# Mutational analysis of an antibody Fv against a YCII-related domain protein

The target is a YCII-related domain protein from unclassified bacteria.

Target sequence: MKKFIFFYFNSQLEKIRETVPSHIGYWNSHKFEYYKGGPFVDKTGGIIIFTADNTAQANKIISKDPFMIENLIAEYHLKEWI

Starting Fv, numbered sequentially along each chain: VH: EVQLQQSGAELVKPGASVKLSCTASGFTSKTDSYHWVKQRPEQGLEWIGRIWPFIDQTKYDPKFQGKATITADTSSNTAYLQLSSLTSEDTAVYYCARGDFLRYWGQGTTLTVSS VL: DIVLTQSQKFMSTSVGDRVSVTCKASQNSDDLGAWYQQKPGQSPKALIYSADYRYSGVPDRFTGSGSGTDFTLTISNVQSEDLAEYFCQQFSDDPWTFGGGTKLEIK

Folding the sequences together gives this model.
Amino acid sequence: MKKFIFFYFNSQLEKIRETVPSHIGYWNSHKFEYYKGGPFVDKTGGIIIFTADNTAQANKIISKDPFMIENLIAEYHLKEWI
Amino acid sequence: EVQLQQSGAELVKPGASVKLSCTASGFTSKTDSYHWVKQRPEQGLEWIGRIWPFIDQTKYDPKFQGKATITADTSSNTAYLQLSSLTSEDTAVYYCARGDFLRYWGQGTTLTVSS
Amino acid sequence: DIVLTQSQKFMSTSVGDRVSVTCKASQNSDDLGAWYQQKPGQSPKALIYSADYRYSGVPDRFTGSGSGTDFTLTISNVQSEDLAEYFCQQFSDDPWTFGGGTKLEIK
């Protein structure tokens, strides 16, 4: 399993806050070997570190985040990490 | 403009089963879950559980395990609550709710269990 | 389970007053709390989400505050149509539990 960093910036700040239970529920529904994340202090975005087999699987996982599905992410980066 | 329309009132005998429905219209969210909530007269609200079609998840409050079964038909935008082995303790109003922080509520369905 | 306690079951007030409905959680619930209004014979109506965010269309005299274990709904300039029962709910941990409710009477 490889570690990936999902680093994102929100659009529509009020809609993001309303969608937090779904976002948390989605990520918590997975059985990651490693999982840690949270919002920035100013709530303009967040970071999630998680494990996946490869970049293709990591992209698939982030693409189904309710924040992504509901078009609430203005910008994001996905990188493999040590 | 969003609406949750629940099925009509039910009068049933102890020991029977009943299936309540909740049909959603006007919702644009692709990731919402359906929730069922019980309210008995002069008592508070009790979360029964949820069905979340987006990730194919169903969860229950342990108090309702074996009593309640929640299902959904995404093609008709309908969620269902089945209650089994009915007793007088099941007499209540049952609400469906949808959206994060349970933003949207149906009108409620009154279930009366009477011999 | 996180138990939510609304210590006052009944409150009586007058039009124009300011009242506060309290809700205490048995465990830290971060800012994942909500408030509902239920008028006699009606379904619950969502007022506040994420502890202090008011939904569009909810009058600004309704204010949510608090986090962690202590949440408060404050109604300023109470109106006669505010006659209702008020419930808190937490979304921090399953099962998503409700407070016992507070009935607000208006003289």
């Amino acid at each position: 399993m490889k570690k990936f960093i999902f680093f994102y910036f929100n659009s529509q700040l009020e809609k993001i806050r309303e969608t937090v239970p779904s976002h948390i529920g989605y990520w918590n529904s997975h059985k990651f070997e490693y999982y840690k994340g949270g919002p920035f202090v100013d709530k303009t975005g967040g970071i999630i570190i998680f494990t996946a087999d490869n970049t293709a699987q990591a992209n698939k996982i982030i693409s189904k985040d309710p924040f992504m599905i509901e078009n609430l992410i203005a910008e994001y980066h996905l990188k493999e990490w040590i | 403009e969003v609406q949750l329309q629940q099925s009509g009132a039910e009068l049933v005998k102890p020991g029977a089963s009943v299936k309540l429905s909740c049909t959603a219209s006007g919702f644009t969210s692709k990731t919402d879950s359906y929730h069922w909530v019980k309210q008995r007269p002069e008592q508070g609200l009790e979360w029964i559980g949820r069905i979340w079609p987006f990730i194919d998840q169903t969860k229950y409050d342990p108090k309702f395990q074996g009593k309640a079964t929640i299902t959904a038909d995404t093609s008709s935008n309908t969620a269902y609550l089945q209650l089994s082995s009915l007793t007088s303790e099941d007499t209540a109003v049952y609400y469906c709710a949808r959206g994060d922080f349970l933003r949207y509520w149906g009108q409620g369905t009154t279930l009366t269990v009477s011999s | 389970d996180i138990v939510l306690t609304q210590s006052q079951k009944f409150m009586s007030t007058s039009v124009g007053d300011r009242v506060s409905v309290t809700c205490k959680a048995s465990q830290n619930s971060d800012d994942l709390g909500a408030w509902y209004q239920q008028k006699p014979g009606q379904s619950p109506k969502a007022l506040i989400y994420s502890a202090d965010y008011r939904y569009s269309g909810v009058p600004d005299r309704f204010t949510g505050s608090g986090s962690g274990t202590d949440f408060t709904l404050t109604i300023s300039n109470v109106q006669s149509e505010d006659l209702a029962e008020y419930f808190c709910q937490q979304f921090s941990d399953d099962p998503w539990t409700f407070g016992g409710g507070t009935k607000l009477e208006i003289k």

All structures and binding outcomes here are computed predictions, with no experimental measurement behind them.

## 1. Heavy S29Y + F54Q + R103Y

This variant is predicted to bind far less tightly than the starting baseline. Originally, heavy Ser29 (CDR-H1) hydrogen-bonds to target Glu70, heavy Phe54 (CDR-H2) rests against target Tyr26, Lys64, Pro66 and Ile69, and heavy Arg103 (CDR-H3) forms a salt bridge with target Glu18. The mutations remove a nonpolar ring and a complementary charge, but no reliable pose emerges to separate their effects.

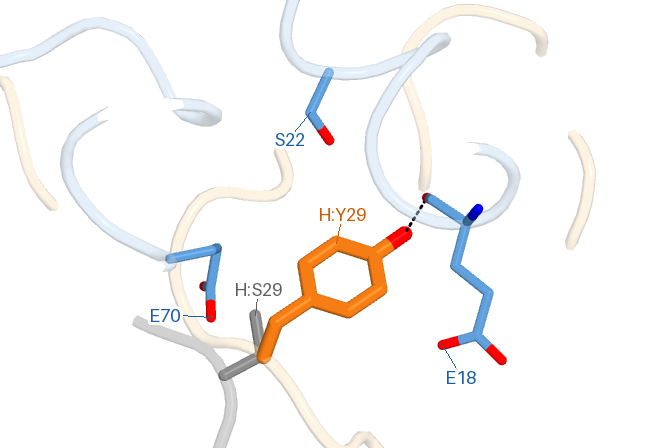
Heavy S29Y with target Glu18, Ser22 and Glu70, showing the old side chain in gray, the new in orange and target residues in blue. In every panel, a dashed line is a polar contact in that particular model; only those that persist from model to model count as bonds in the text.

## 2. Heavy T31Y + F101S + light Y49W

The variant probably binds much less strongly, according to the prediction. In the baseline, heavy Thr31 touches target Pro66 and Ile69 and hydrogen-bonds to Glu70. Heavy Phe101 covers target Glu18 and Pro21, while light framework Tyr49 lies against target Arg17 and Glu18. Crowding or lost aromatic surface could matter, although the variant cannot be placed with confidence.

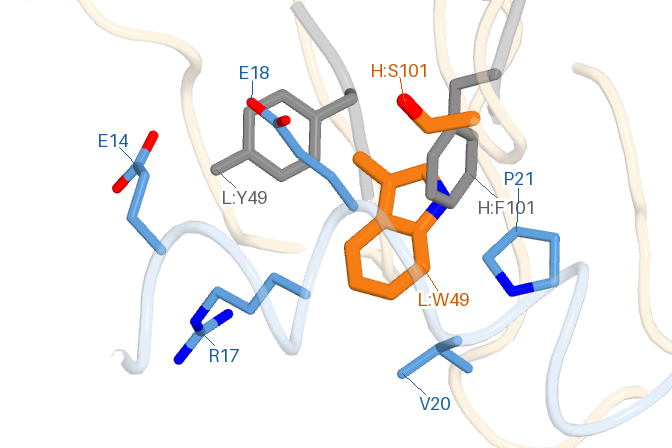
Light Y49W and heavy F101S with target Glu14, Arg17, Glu18, Val20 and Pro21.

## 3. Light S50Q + Y53D + W96Y

The modelled grip on the target loosens sharply. In the baseline, light Tyr53 (CDR-L2) lies against and hydrogen-bonds to target Arg17, which light Ser50 only grazes. Light Trp96 (CDR-L3) brushes target Pro21. Aspartate complements arginine in charge but lacks tyrosine's reach and flat face; without a dependable pose, this explanation remains tentative.

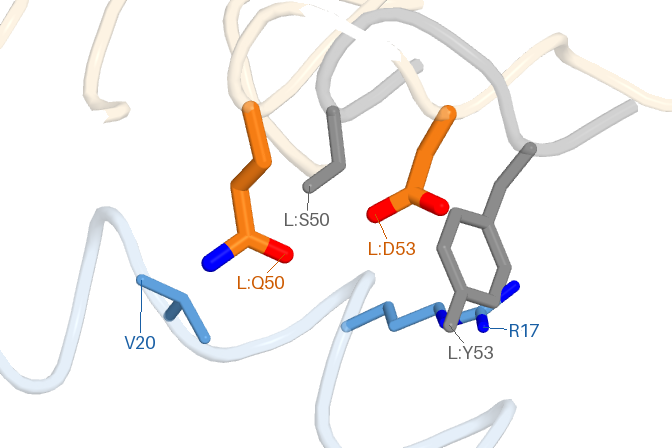
Light Y53D and S50Q with target Arg17 and Val20.

## 4. Heavy F101W

F101W is expected to improve binding and becomes the baseline. Tryptophan keeps phenylalanine's packing against target Glu18 and Pro21 and adds hydrogen bonding to the backbone of Arg17 and Glu18. Its indole NH, a donor that phenylalanine lacks, plausibly suits this helical surface. Elsewhere, light Leu32 reaches target Ile24, while light Tyr55 leaves target Glu18.

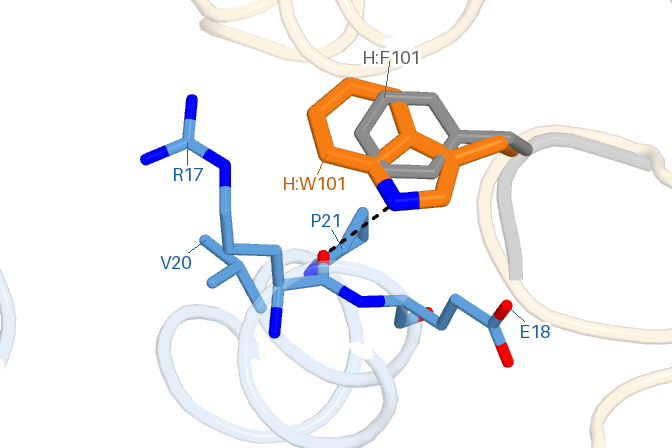
Heavy F101W with target Arg17, Glu18, Val20 and Pro21.

## 5. Heavy D100S + light Y49P

This variant may well bind far less tightly than the baseline, as modelled. Heavy Ser100 retains aspartate's contact with target Thr19 and Ser22 and bonds to the Glu18 backbone, but leaves Pro21. Light Pro49 loses tyrosine's packing on target Arg17 and Glu18, and heavy Trp101 loses its hydrogen bonds there. Disruption around these two target residues is a likely cause.

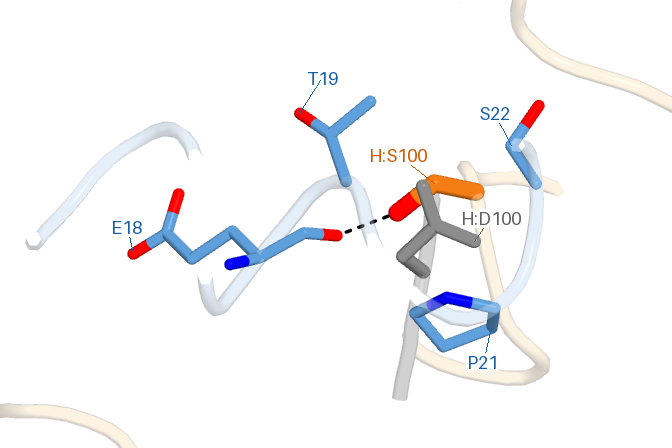
Heavy D100S with target Glu18, Thr19, Pro21 and Ser22.

## 6. Heavy Y34F + W52N + light P95I

The computed result is that this variant probably binds much less strongly. Heavy Trp52 (CDR-H2) spans target Ser22, Gly25 and Tyr26, whereas asparagine offers only a hydrogen bond to Ser22. Lost nonpolar contact may be costly. The other mutated positions make no lasting target contact before or after, but could affect the Fv's shape.

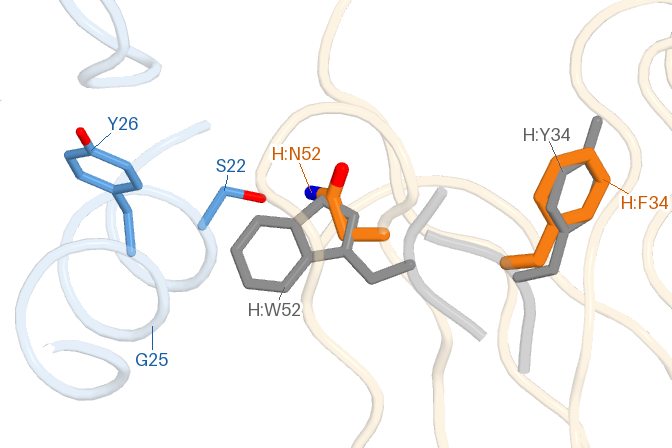
Heavy W52N and Y34F with target Ser22, Gly25 and Tyr26.

## 7. Light L32P + Y49W + Y55F

The predicted grip loosens greatly. Light Trp49 preserves packing against target Arg17 and Glu18, and light position 55 remains out of steady contact. Light Pro32 abandons target Ile24, and the salt bridges from light Asp31 to target Lys43 and heavy Arg103 to target Glu18 disappear. Proline may distort CDR-L1, though its effect is not isolated.

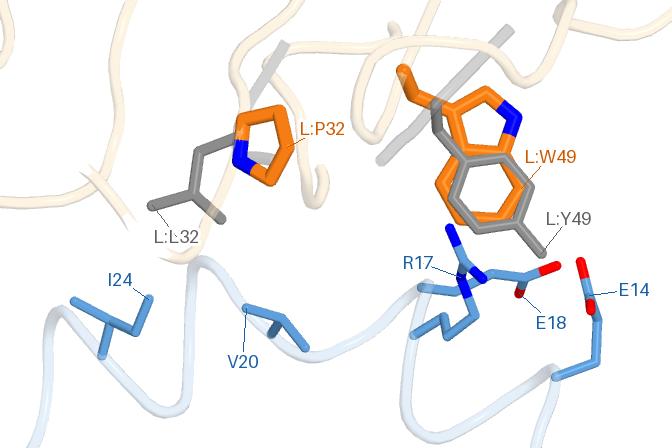
Light Y49W and L32P with target Glu14, Arg17, Glu18, Val20 and Ile24.

## 8. Heavy S33A

S33A is expected to weaken binding. Neither serine nor alanine at this CDR-H1 position touches the target consistently. Elsewhere, heavy Phe54 leaves target Lys64 and heavy Arg103 loses its salt bridge, while other contacts form. Any effect is presumably indirect.

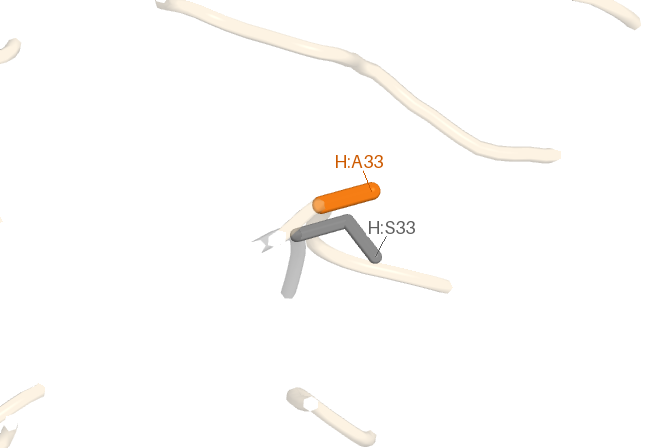
Heavy S33A, with no target residue close enough to draw.

## 9. Heavy W52L + light G33T

This variant may well bind more tightly, by the prediction, and becomes the baseline. Heavy Leu52 keeps nonpolar contact with target Tyr26 but releases Ser22 and Gly25. Light position 33 (CDR-L1) remains without stable contact. Heavy Arg50 now hydrogen-bonds to target Ser29, and light Ser50 and Tyr53 gain contacts with target Arg17, although the heavy Arg103 salt bridge is lost. The smaller leucine may let neighbours settle closer, but either mutation could be responsible.

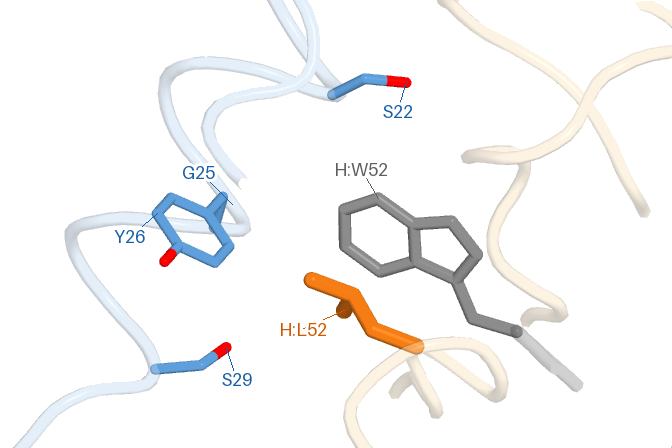
Heavy W52L with target Ser22, Gly25, Tyr26 and Ser29.

## 10. Heavy D100S

As modelled, the D100S variant probably binds about as strongly, so the baseline stands. Like aspartate, serine hydrogen-bonds to target Ser22 and touches Thr19 and Pro21; it also bonds to the Glu18 and Thr19 backbone. A small polar group therefore seems sufficient in this part of CDR-H3, which points to light Y49P as the likelier liability in variant 5.

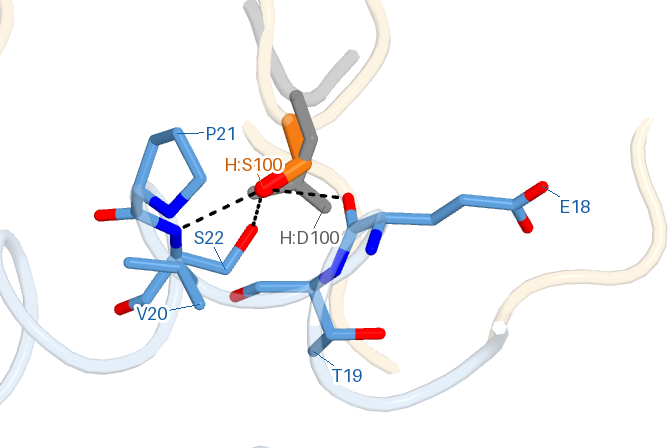
Heavy D100S with target Glu18, Thr19, Val20, Pro21 and Ser22.

## 11. Heavy S33A

On the current baseline, the computed grip of the S33A variant again loosens. Neither side chain engages the target, so the contacts offer no explanation. The repeated result suggests that the serine hydroxyl supports the Fv's own structure.

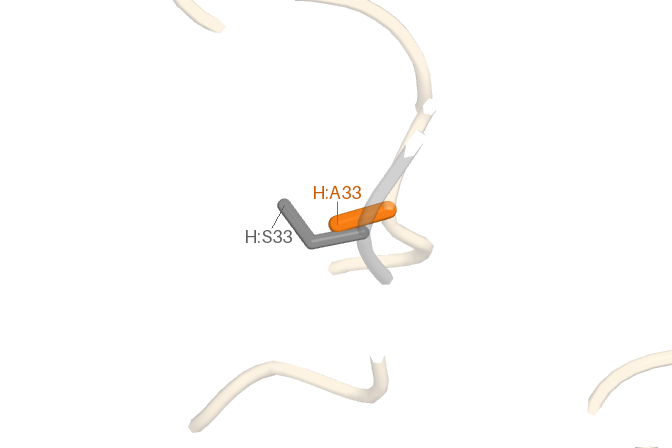
Heavy S33A, with no target residue within drawing distance.

## 12. Light W96F

W96F is expected to weaken binding considerably. Light Trp96 by now packs against target Pro21 and Gly25, and the smaller phenylalanine holds neither. In this setting the broad indole appears to fill space over the helix, and new hydrogen bonds from heavy Lys30 and Thr31 to target Glu70 do not compensate.

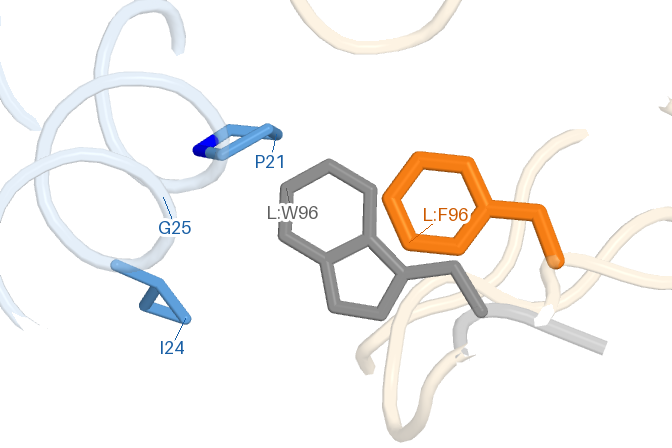
Light W96F with target Pro21, Ile24 and Gly25.

## 13. Heavy Q57A + D100S + light W96F

This variant is predicted to bind about as tightly as the baseline, which is retained. Heavy position 57 (CDR-H2) only skims target Ser29 with either side chain, and heavy Ser100 again bonds to the backbone of target Glu18, Thr19 and Ser22. Light Phe96 leaves target Pro21 and Gly25 but now finds Ile24. The cost of W96F thus depends on context, perhaps on whether the ring finds another nonpolar partner.

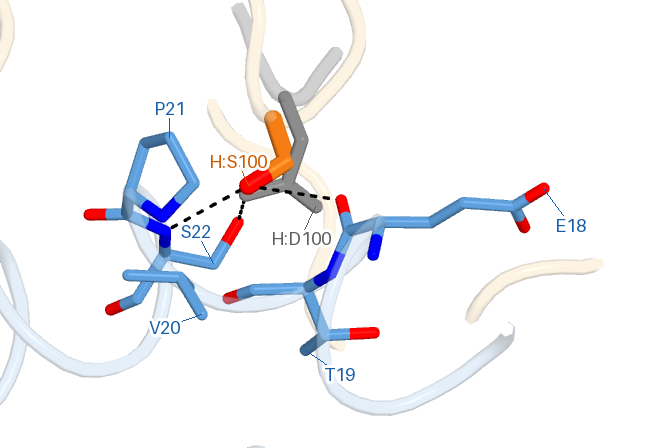
Heavy D100S with target Glu18, Thr19, Val20, Pro21 and Ser22.

## 14. Heavy Q57A + D100S + R103K

The prediction is that this variant probably binds more strongly, and it becomes the baseline. Heavy Ser100 hydrogen-bonds to target Ser22 and the Glu18 backbone and touches Thr19, while heavy Thr31 gains a hydrogen bond to target Glu70. Heavy Ala57 remains peripheral, and neither arginine nor lysine at heavy 103 makes steady contact. Because D100S alone changes little, the gain belongs to the combination, and the contacts explain it only partly.

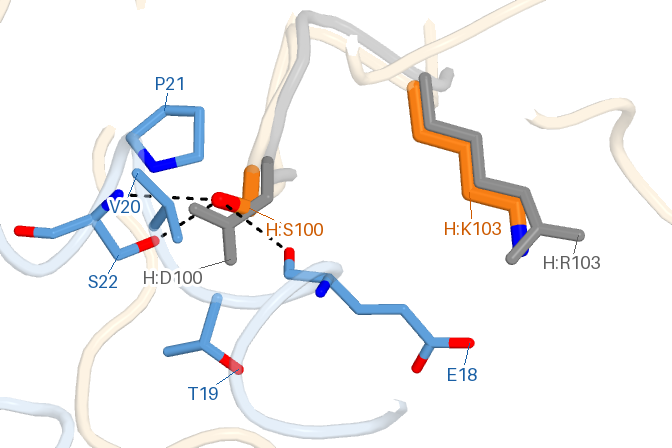
Heavy D100S and R103K with target Glu18, Thr19, Val20, Pro21 and Ser22.

## 15. Heavy S100Y + light Y49G + D94S

The modelled grip loosens markedly. Heavy Tyr100 trades serine's hydrogen bonds for packing on target Glu18 alone. Light Gly49 loses target Arg17 and Glu18, and light Ser94 loses aspartate's faint contact with target Asn28. The pose shifts, pulling heavy Arg50 and Leu52 away from target Gly25, Tyr26 and Ser29. Added bulk at one site and a gap at another may together unseat the helix.

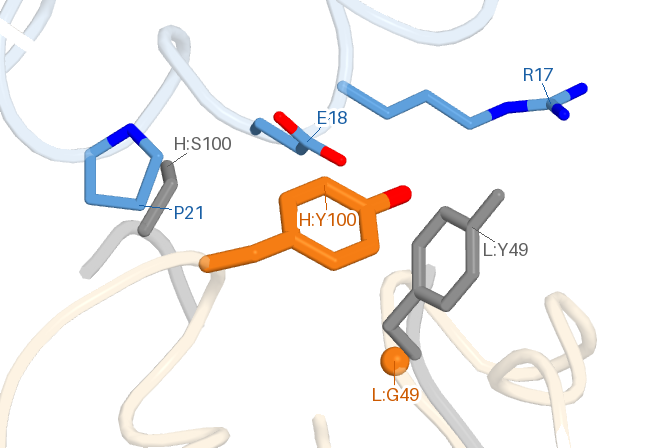
Heavy S100Y and light Y49G with target Arg17, Glu18 and Pro21, the old binder overlaid on the new pose.

## Final design and target preferences

Variant 14 is the best overall, with a confidently modelled interface and far better predicted binding than the start. It carries heavy W52L + Q57A + D100S + F101W + R103K and light G33T.

Final sequence: VH: EVQLQQSGAELVKPGASVKLSCTASGFTSKTDSYHWVKQRPEQGLEWIGRILPFIDATKYDPKFQGKATITADTSSNTAYLQLSSLTSEDTAVYYCARGSWLKYWGQGTTLTVSS VL: DIVLTQSQKFMSTSVGDRVSVTCKASQNSDDLTAWYQQKPGQSPKALIYSADYRYSGVPDRFTGSGSGTDFTLTISNVQSEDLAEYFCQQFSDDPWTFGGGTKLEIK

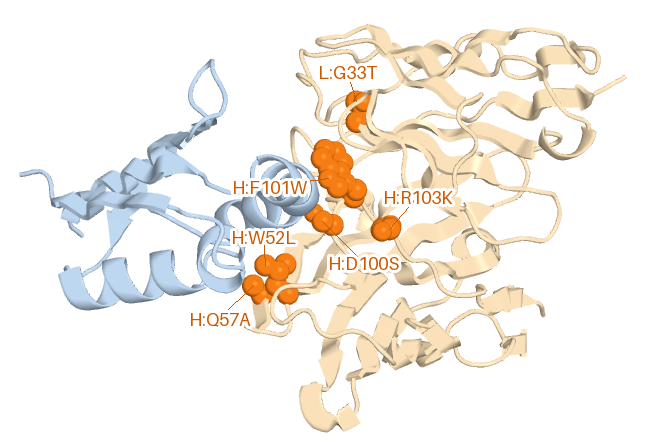
The final complex, with the target in pale blue, the binder in pale orange and side chains that differ from the start as orange spheres.

The predictions favor aromatic coverage of the target helix around Arg17, Glu18 and Pro21, supplied by heavy Trp101 and light Tyr49, Tyr53 and Trp96. Heavy 100 suits a small hydrogen-bonding residue, serine or aspartate, facing target Ser22. Target Tyr26 and Ile69 call for nonpolar partners, here heavy Leu52, Phe54 and Ile55, while light Leu32 covers target Ile24. Polar contacts complete the interface: heavy Thr31 with target Glu70, heavy Arg50 with target Ser29, and light Asp31 with target Lys43.

The predictions disfavor heavy S33A and, on its own, light W96F. Replacing light Tyr49, introducing proline at light 32, enlarging heavy 100 or making heavy 52 or 54 polar also seems best avoided, although these changes appear only in combinations.